Engineer: The target is a cytoplasmic protein from Citricoccus, or possibly one domain of it: MSQDPTETDGDLYATIFENEKVRVLEYRDTPGTRTHKHHHGDSLMVTLSDFQREITVAGSTRPVPLAANQVQWLPAQDHVGHNVGTTDTHVLFVELK

The starting binder is a nanobody, numbered sequentially along its chain: QVQLVESGGGLVQAGGSLRLSCAASGRIDSKSFIGWFRQAPGKEREFVAAILWSRGSTYYADSVKGRFTISRDNAKNTVYLQMNSLKPEDTAVYYCAAIDPNDGQNVFDLEYYWGQGTQVTVSS

Predicted complex (target, then binder):
């Protein structure tokens, strides 16, 4: 079944743009926030804040510390996110259709 | 590309302190995180602490918050880990690591540069 982030964590993910080629999600959270498990399609991830997150994929947890103003590739996957830092997470996901 | 050399490990009694140093060679990108991981025998490497080179923002694993302090000295291109109130469970090889934000093509395969590791042993 679909685990779309706007359905699982709709208070944290908002669609800010969409056409036939891309969907852009804006994600915001605060320290301590943990998401439900959700699915991302292939995306460019654009950071708008410094943060330290832990990402859990298939039971394996990895640290993801990123500075603001970076662009990273996010391959399609299911994961749980957890803000373990002291700053808000603010990220755009440019999902490719 | 950066090379990392740790120092300052050793044997200490529980309750004691140690300071680890990580000297970086080469230019450190302003968006790099530099920090510490540790690995006890038979366990996976786990995150300890990190500092953002540009702004000095710090991040700690829950198990070390309040006891360990990470800091940097930009002039010496060096990151420090002050470890206080050490416990036997802090025994591990401690590795300095840097994340190069420009080498990653996958957020889950961020490129880490690792030091050789330094042994910390905390006796009861």

Where do they meet?

Analyst: Every structure and binding outcome here is computed, not measured. The site is mostly strands and their adjoining loops. The binder's CDR1 lies over target Pro65 to Gln70, and its CDR2 meets target Asp50 and Gln52. In CDR3, binder Val107 forms a backbone hydrogen bond with target Trp73, while binder Phe108 rests against target Ile55 and Leu74.

Engineer: Would p.Tyr59Trp, in CDR2, be preferred over the starting design for engaging the target?

Analyst: Yes, it is predicted to bind better, and becomes the current lead. Tyrosine touches target Phe51, Gln52 and Gly85. Tryptophan keeps Gln52 and trades the others for Pro63, Pro65 and Val84. Its broader ring probably suits that nonpolar patch.

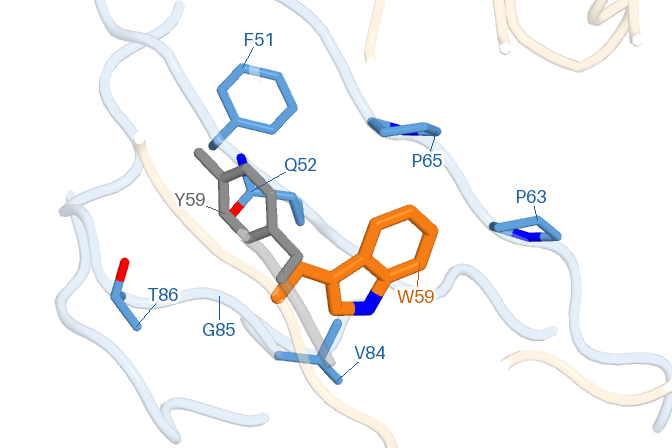
Close-up of p.Tyr59Trp by target Gln52, Pro63, Pro65 and Val84, with the old side chain gray, the new one orange and target residues blue. In every panel, a dashed line is a polar contact in that particular model; the discussion ignores those that don't recur across predictions.

Engineer: Could p.Leu52Ile, also in CDR2, give a tighter hold?

Analyst: No, the predicted hold is far looser. Binder Leu52 sits against target Asp50 and Ala67, whereas the isoleucine variant has no reliable placement on the target. Branching closer to the backbone may spoil the fit, but there are no new contacts to confirm that.

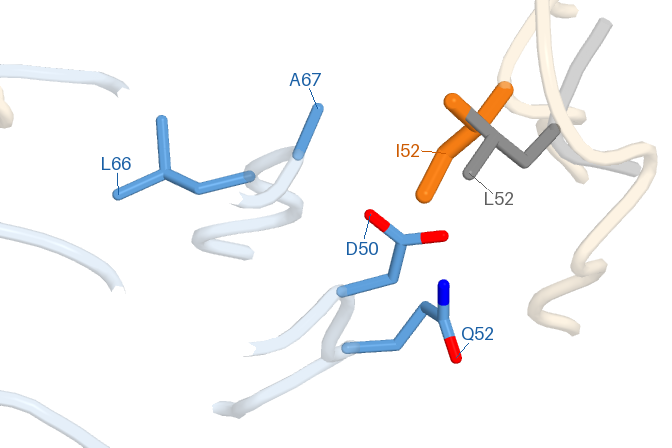
Close-up of p.Leu52Ile with target Asp50 and Ala67.

Engineer: Is complex formation favoured or disfavoured by p.Pro101His, in CDR3?

Analyst: Neither; it is predicted to be about the same, so proline stays. Both residues touch target Leu66, and histidine adds a hydrogen bond to the target's Pro65 backbone. Binder Phe33 loses target Gln52, however, so gains and losses may cancel.

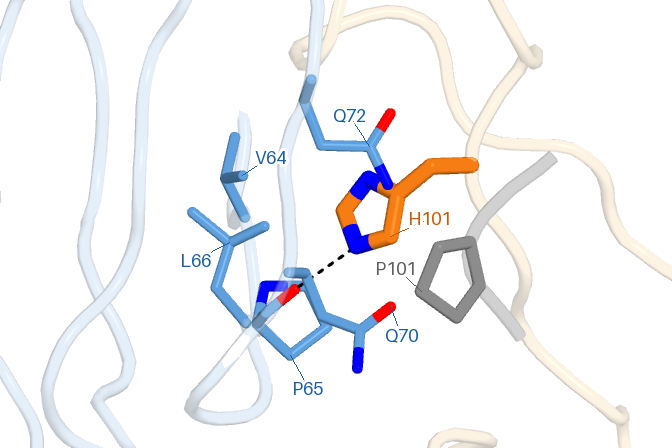
Close-up of p.Pro101His with target Pro65 and Leu66.

Engineer: If p.Asp109Tyr were made in CDR3, would binding suffer?

Analyst: No, it is expected to hold steady, and the current lead stands. Neither side chain has a lasting contact with the target, which may explain the indifference. Binder Asn102 and Asp103 pick up hydrogen bonds to target Gln72 and Gln70, respectively, without evident net benefit.

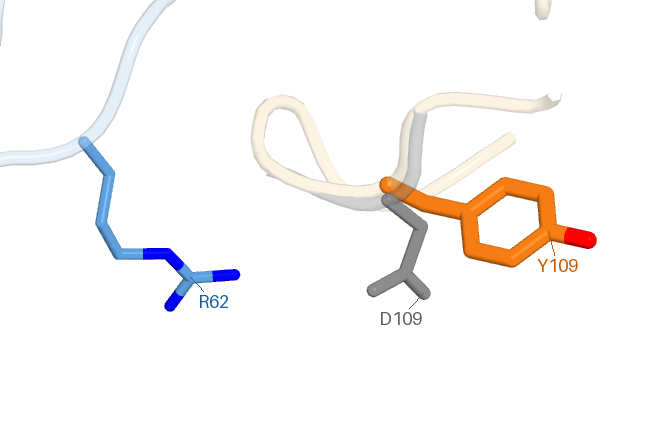
Close-up of p.Asp109Tyr with target Arg62.

Engineer: Is p.Phe33His, in CDR1, likely to make the binder stickier?

Analyst: Yes, it is predicted to be stickier, and joins Trp59 in the current lead. Phenylalanine lies against target Gln52, Pro65 and Leu66. Histidine keeps the first two and adds a hydrogen bond to Gln52. A flat ring with polar nitrogens seems well suited to a spot between an amide and a proline.

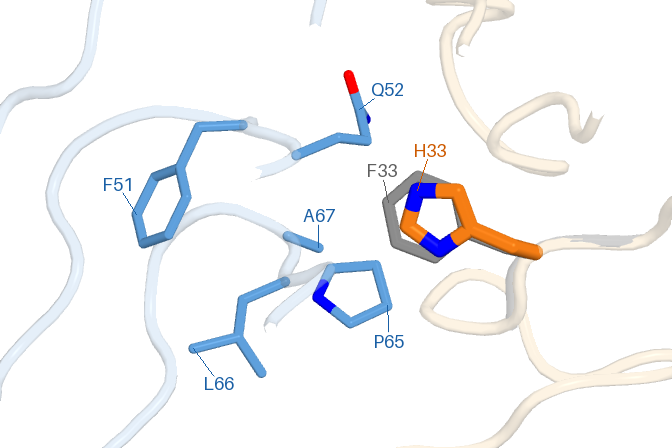
Close-up of p.Phe33His with target Gln52, Pro65 and Leu66.

Engineer: Would p.Gln105Ser, in CDR3, be preferred over the current lead?

Analyst: No, neither is predicted to bind better, so glutamine stays. Glutamine only grazes target Trp73, while serine makes a backbone-to-backbone hydrogen bond with it. That bond needs no serine side chain and brings no apparent advantage.

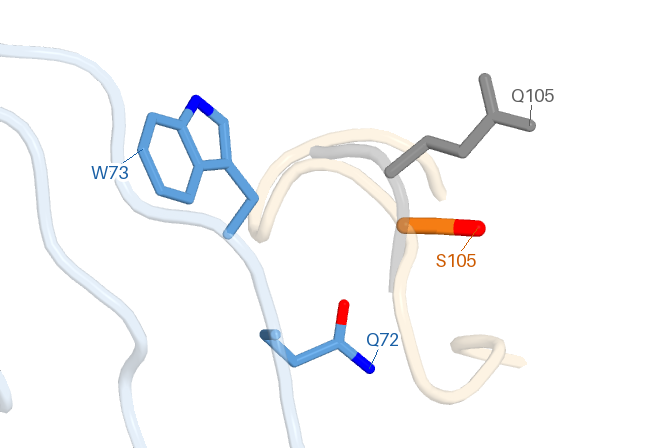
Close-up of p.Gln105Ser with target Gln72 and Trp73.

Engineer: Could p.Pro101His tighten the hold now that the binder has His33?

Analyst: Yes, the modelled hold is tighter, and this becomes the current lead. Histidine keeps proline's contact with target Leu66 and extends to Gln72. Binder Val107 and Phe108 also gain target Met45 and Leu74, respectively, suggesting that CDR3 settles more snugly. The same replacement is neutral alongside binder Phe33, so its value appears to depend on its surroundings.

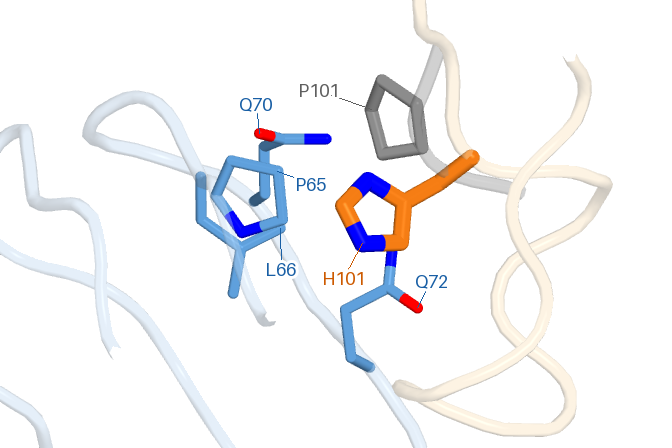
Close-up of p.Pro101His with target Leu66 and Gln72.

Engineer: Does p.Leu110Pro, in CDR3, favour or disfavour complex formation?

Analyst: It is strongly disfavoured in the prediction. Leucine rests on target Pro65, while proline shifts to Val64. Binder His33 and Ser57 also lose contacts with target Gln52. Proline's short reach and constrained backbone may unsettle the interface well beyond CDR3.

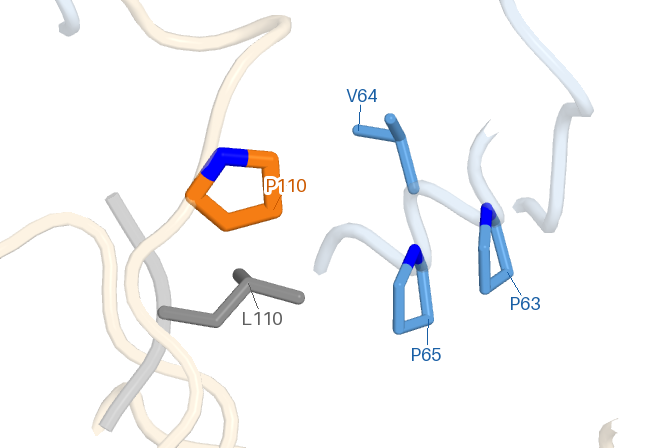
Close-up of p.Leu110Pro with target Pro63, Val64 and Pro65.

Engineer: Would binding suffer with p.His33Ile?

Analyst: Yes, predicted binding suffers badly. In the current lead, histidine touches target Pro65 and Leu66 and hydrogen-bonds to Gln52. Isoleucine retains only Pro65, and binder Lys31 loses its bond to the target's Asn69 backbone. Since phenylalanine lacks the Gln52 bond too, the loss of a flat ring probably matters as well.

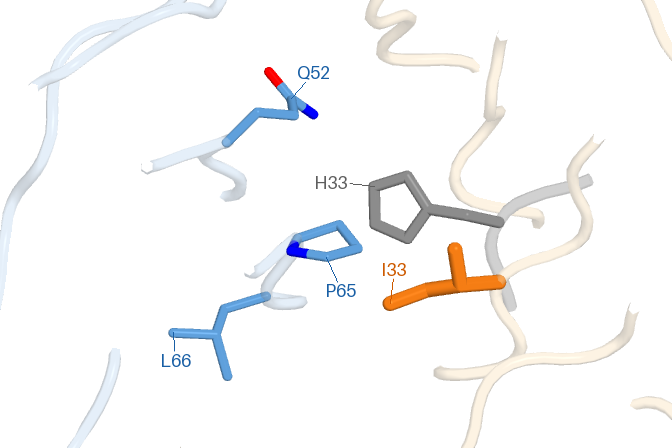
Close-up of p.His33Ile with target Gln52, Pro65 and Leu66.

Engineer: Is p.Ser57Phe, in CDR2, likely to make it stickier?

Analyst: No, it is expected to be less sticky. Serine hydrogen-bonds to target Gln52. Phenylalanine cannot, and leans on target Asp50 and Thr87 instead, while binder Leu52 loses target Ala67. A bulky ring against polar residues looks like a poor exchange for that bond.

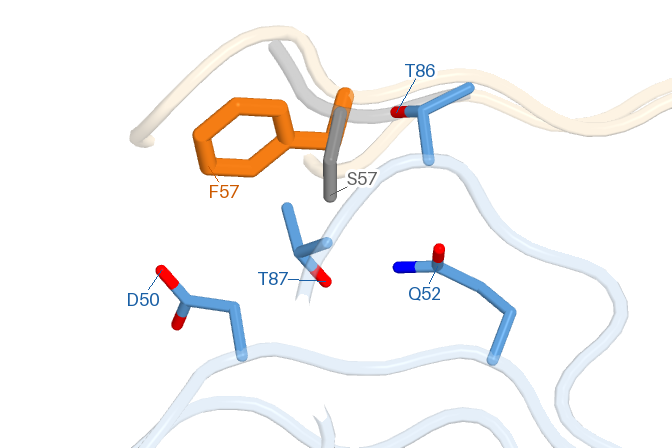
Close-up of p.Ser57Phe with target Asp50, Gln52 and Thr87.

Engineer: Would p.Leu52Arg be preferred for engaging the target?

Analyst: No, the current lead is predicted to bind far better. Leucine's neighbours are target Asp50 and Ala67, so arginine might seem to offer a salt bridge, but no trustworthy arrangement of the complex emerges. Together with the isoleucine trial, this suggests a need for leucine's particular shape.

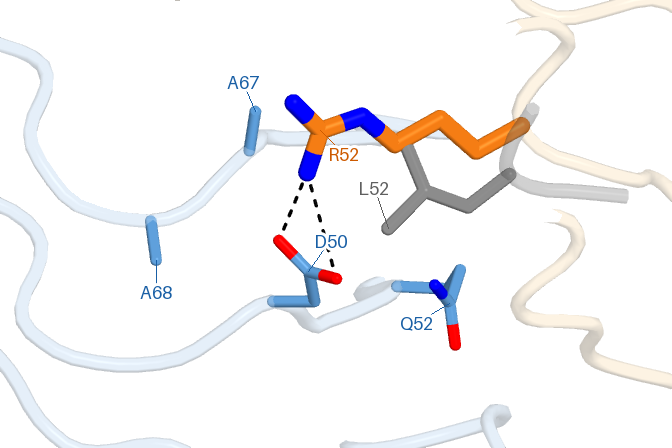
Close-up of p.Leu52Arg with target Asp50 and Ala67.

Engineer: Could p.Leu110Ser give a tighter hold?

Analyst: No, the computed hold is much looser. Leucine's contact with target Pro65 gives way to a faint brush along Pro63, Val64 and Pro65. Binder His101 loses target Gln72, and binder Gly104 loses its backbone bond to target Trp73. Serine is probably too small and polar to support the loop here.

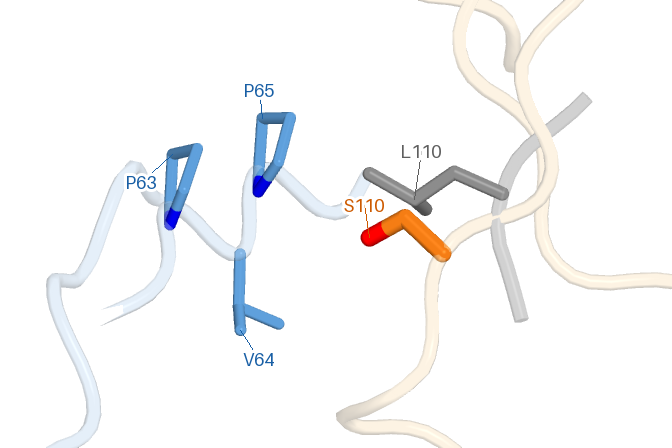
Close-up of p.Leu110Ser with target Pro63, Val64 and Pro65.

Engineer: Is complex formation favoured or disfavoured by p.Leu110Met?

Analyst: Disfavoured in the prediction, though less than with proline or serine. Methionine keeps leucine's contact with target Pro65 and adds Pro63, so the contacts alone don't explain the decline. Its nonpolar bulk may partly stand in for leucine, with its greater flexibility a possible cost.

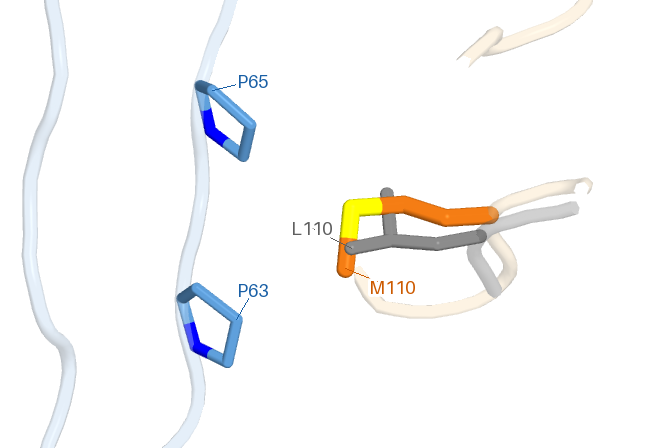
Close-up of p.Leu110Met with target Pro63 and Pro65.

Engineer: If p.Val107Phe were made in CDR3, would binding suffer?

Analyst: Yes, it is predicted to suffer greatly. Valine nestles among target Met45, Val64, Gln72 and Leu74. Phenylalanine trades Gln72 for Ile55 and keeps the backbone bond to target Trp73, but binder Phe108 loses target Leu74. The larger ring may crowd its neighbour out of position.

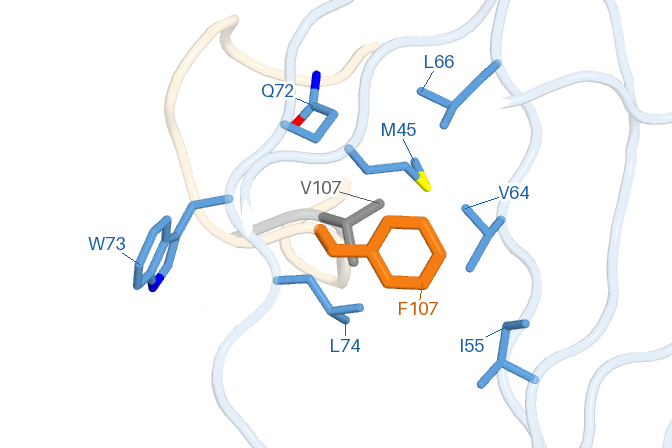
Close-up of p.Val107Phe with target Met45, Ile55, Val64, Trp73 and Leu74.

Engineer: Is p.Ser57Gln likely to make the binder stickier?

Analyst: No, the prediction is far less sticky. Serine's hydrogen bond to target Gln52 disappears, and glutamine merely skims target Asp50, Gln52, Thr86 and Thr87. Binder Lys31 and Gly104 also lose their bonds to the target backbone. Both larger replacements forfeit serine's bond, so short reach seems to matter as well as polarity.

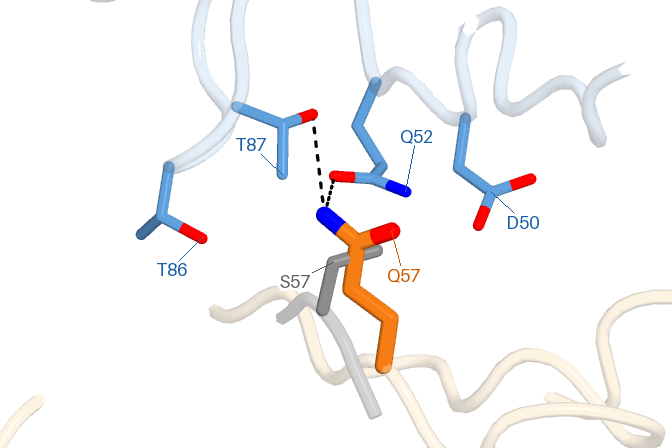
Close-up of p.Ser57Gln with target Asp50, Gln52, Thr86 and Thr87.

Engineer: Would p.His33Glu be preferred over the current lead?

Analyst: No, the current lead is expected to bind far better. Histidine engages target Gln52, Pro65 and Leu66, while the glutamate variant cannot be placed with confidence. Glutamate could accept a hydrogen bond, but it has no ring and would presumably bury a charge beside nonpolar residues.

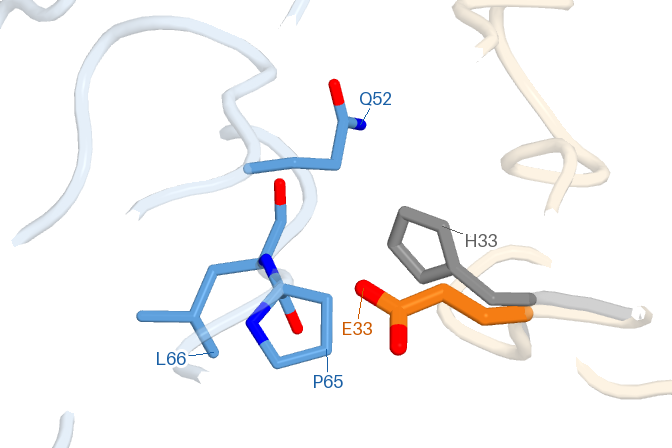
Close-up of p.His33Glu, laid onto the earlier design's pose, with target Gln52, Pro65 and Leu66.

Engineer: Could p.Tyr112Thr, in CDR3, tighten the hold?

Analyst: No, the modelled hold is looser. Tyrosine only just reaches target Pro63, and threonine makes no lasting contact. So small a loss hardly explains the outcome; the ring may help support the binder's own loop.

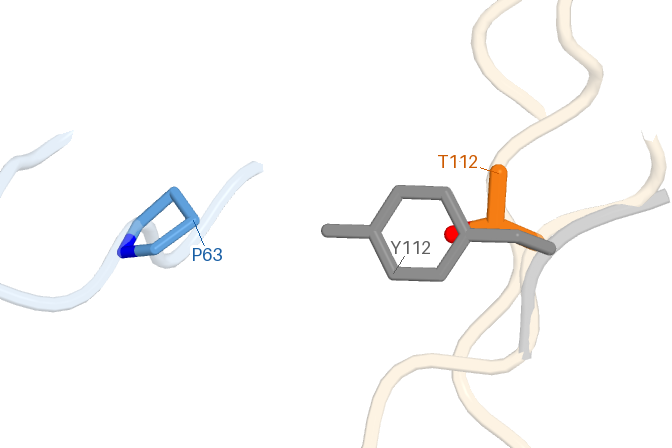
Close-up of p.Tyr112Thr with target Pro63.

Engineer: Does p.His101Val favour or disfavour complex formation?

Analyst: The prediction disfavours it, and histidine stays. Both side chains touch target Leu66 and Gln72, so the direct contacts don't separate them. With valine, binder Gly104 loses its backbone bond to target Trp73, hinting that histidine positions CDR3 better.

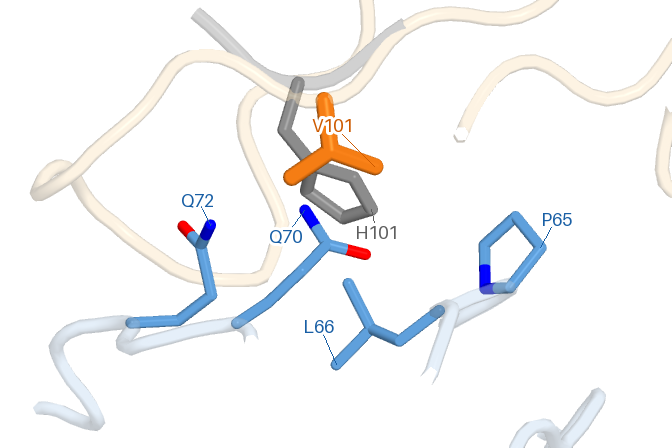
Close-up of p.His101Val with target Leu66 and Gln72.

Engineer: Which design is best overall?

Analyst: The one carrying p.Phe33His/p.Tyr59Trp/p.Pro101His. It is predicted to bind far better than the starting design, with a confidently modelled interface.

Its sequence is: QVQLVESGGGLVQAGGSLRLSCAASGRIDSKSHIGWFRQAPGKEREFVAAILWSRGSTWYADSVKGRFTISRDNAKNTVYLQMNSLKPEDTAVYYCAAIDHNDGQNVFDLEYYWGQGTQVTVSS

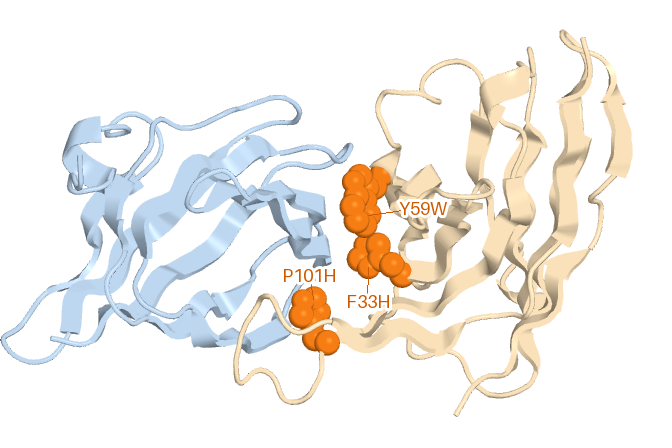
The whole final complex, with the target pale blue, the binder pale orange and side chains that differ from the start as orange spheres.

Engineer: What does this target want from a binder?

Analyst: The predictions favour rings and well-fitted nonpolar side chains around the target's Pro63 to Leu66 stretch. Binder Trp59 covers both prolines, Leu110 meets Pro65, and His101, in the presence of His33, spans target Leu66 and Gln72. For target Gln52, they favour hydrogen bonds from a polar ring at binder position 33 and a small serine at 57.

They also favour keeping binder Leu52 beside target Asp50 and Ala67, and a compact Val107 against target Met45, Val64 and Leu74. Binder Gly104 and Val107 bond to the target's Trp73 backbone. Binder Lys31, Phe108 and the Arg55 salt bridge to target Asp50 contribute contacts too, though no trial replaces them.

The predictions argue against extra bulk at binder positions 57 and 107, giving up the rings at 33, 101 or 112, and replacing leucine at 52 or 110, even with a similar residue. Binder positions 105 and 109 tolerate the replacements tried, but gain nothing from them.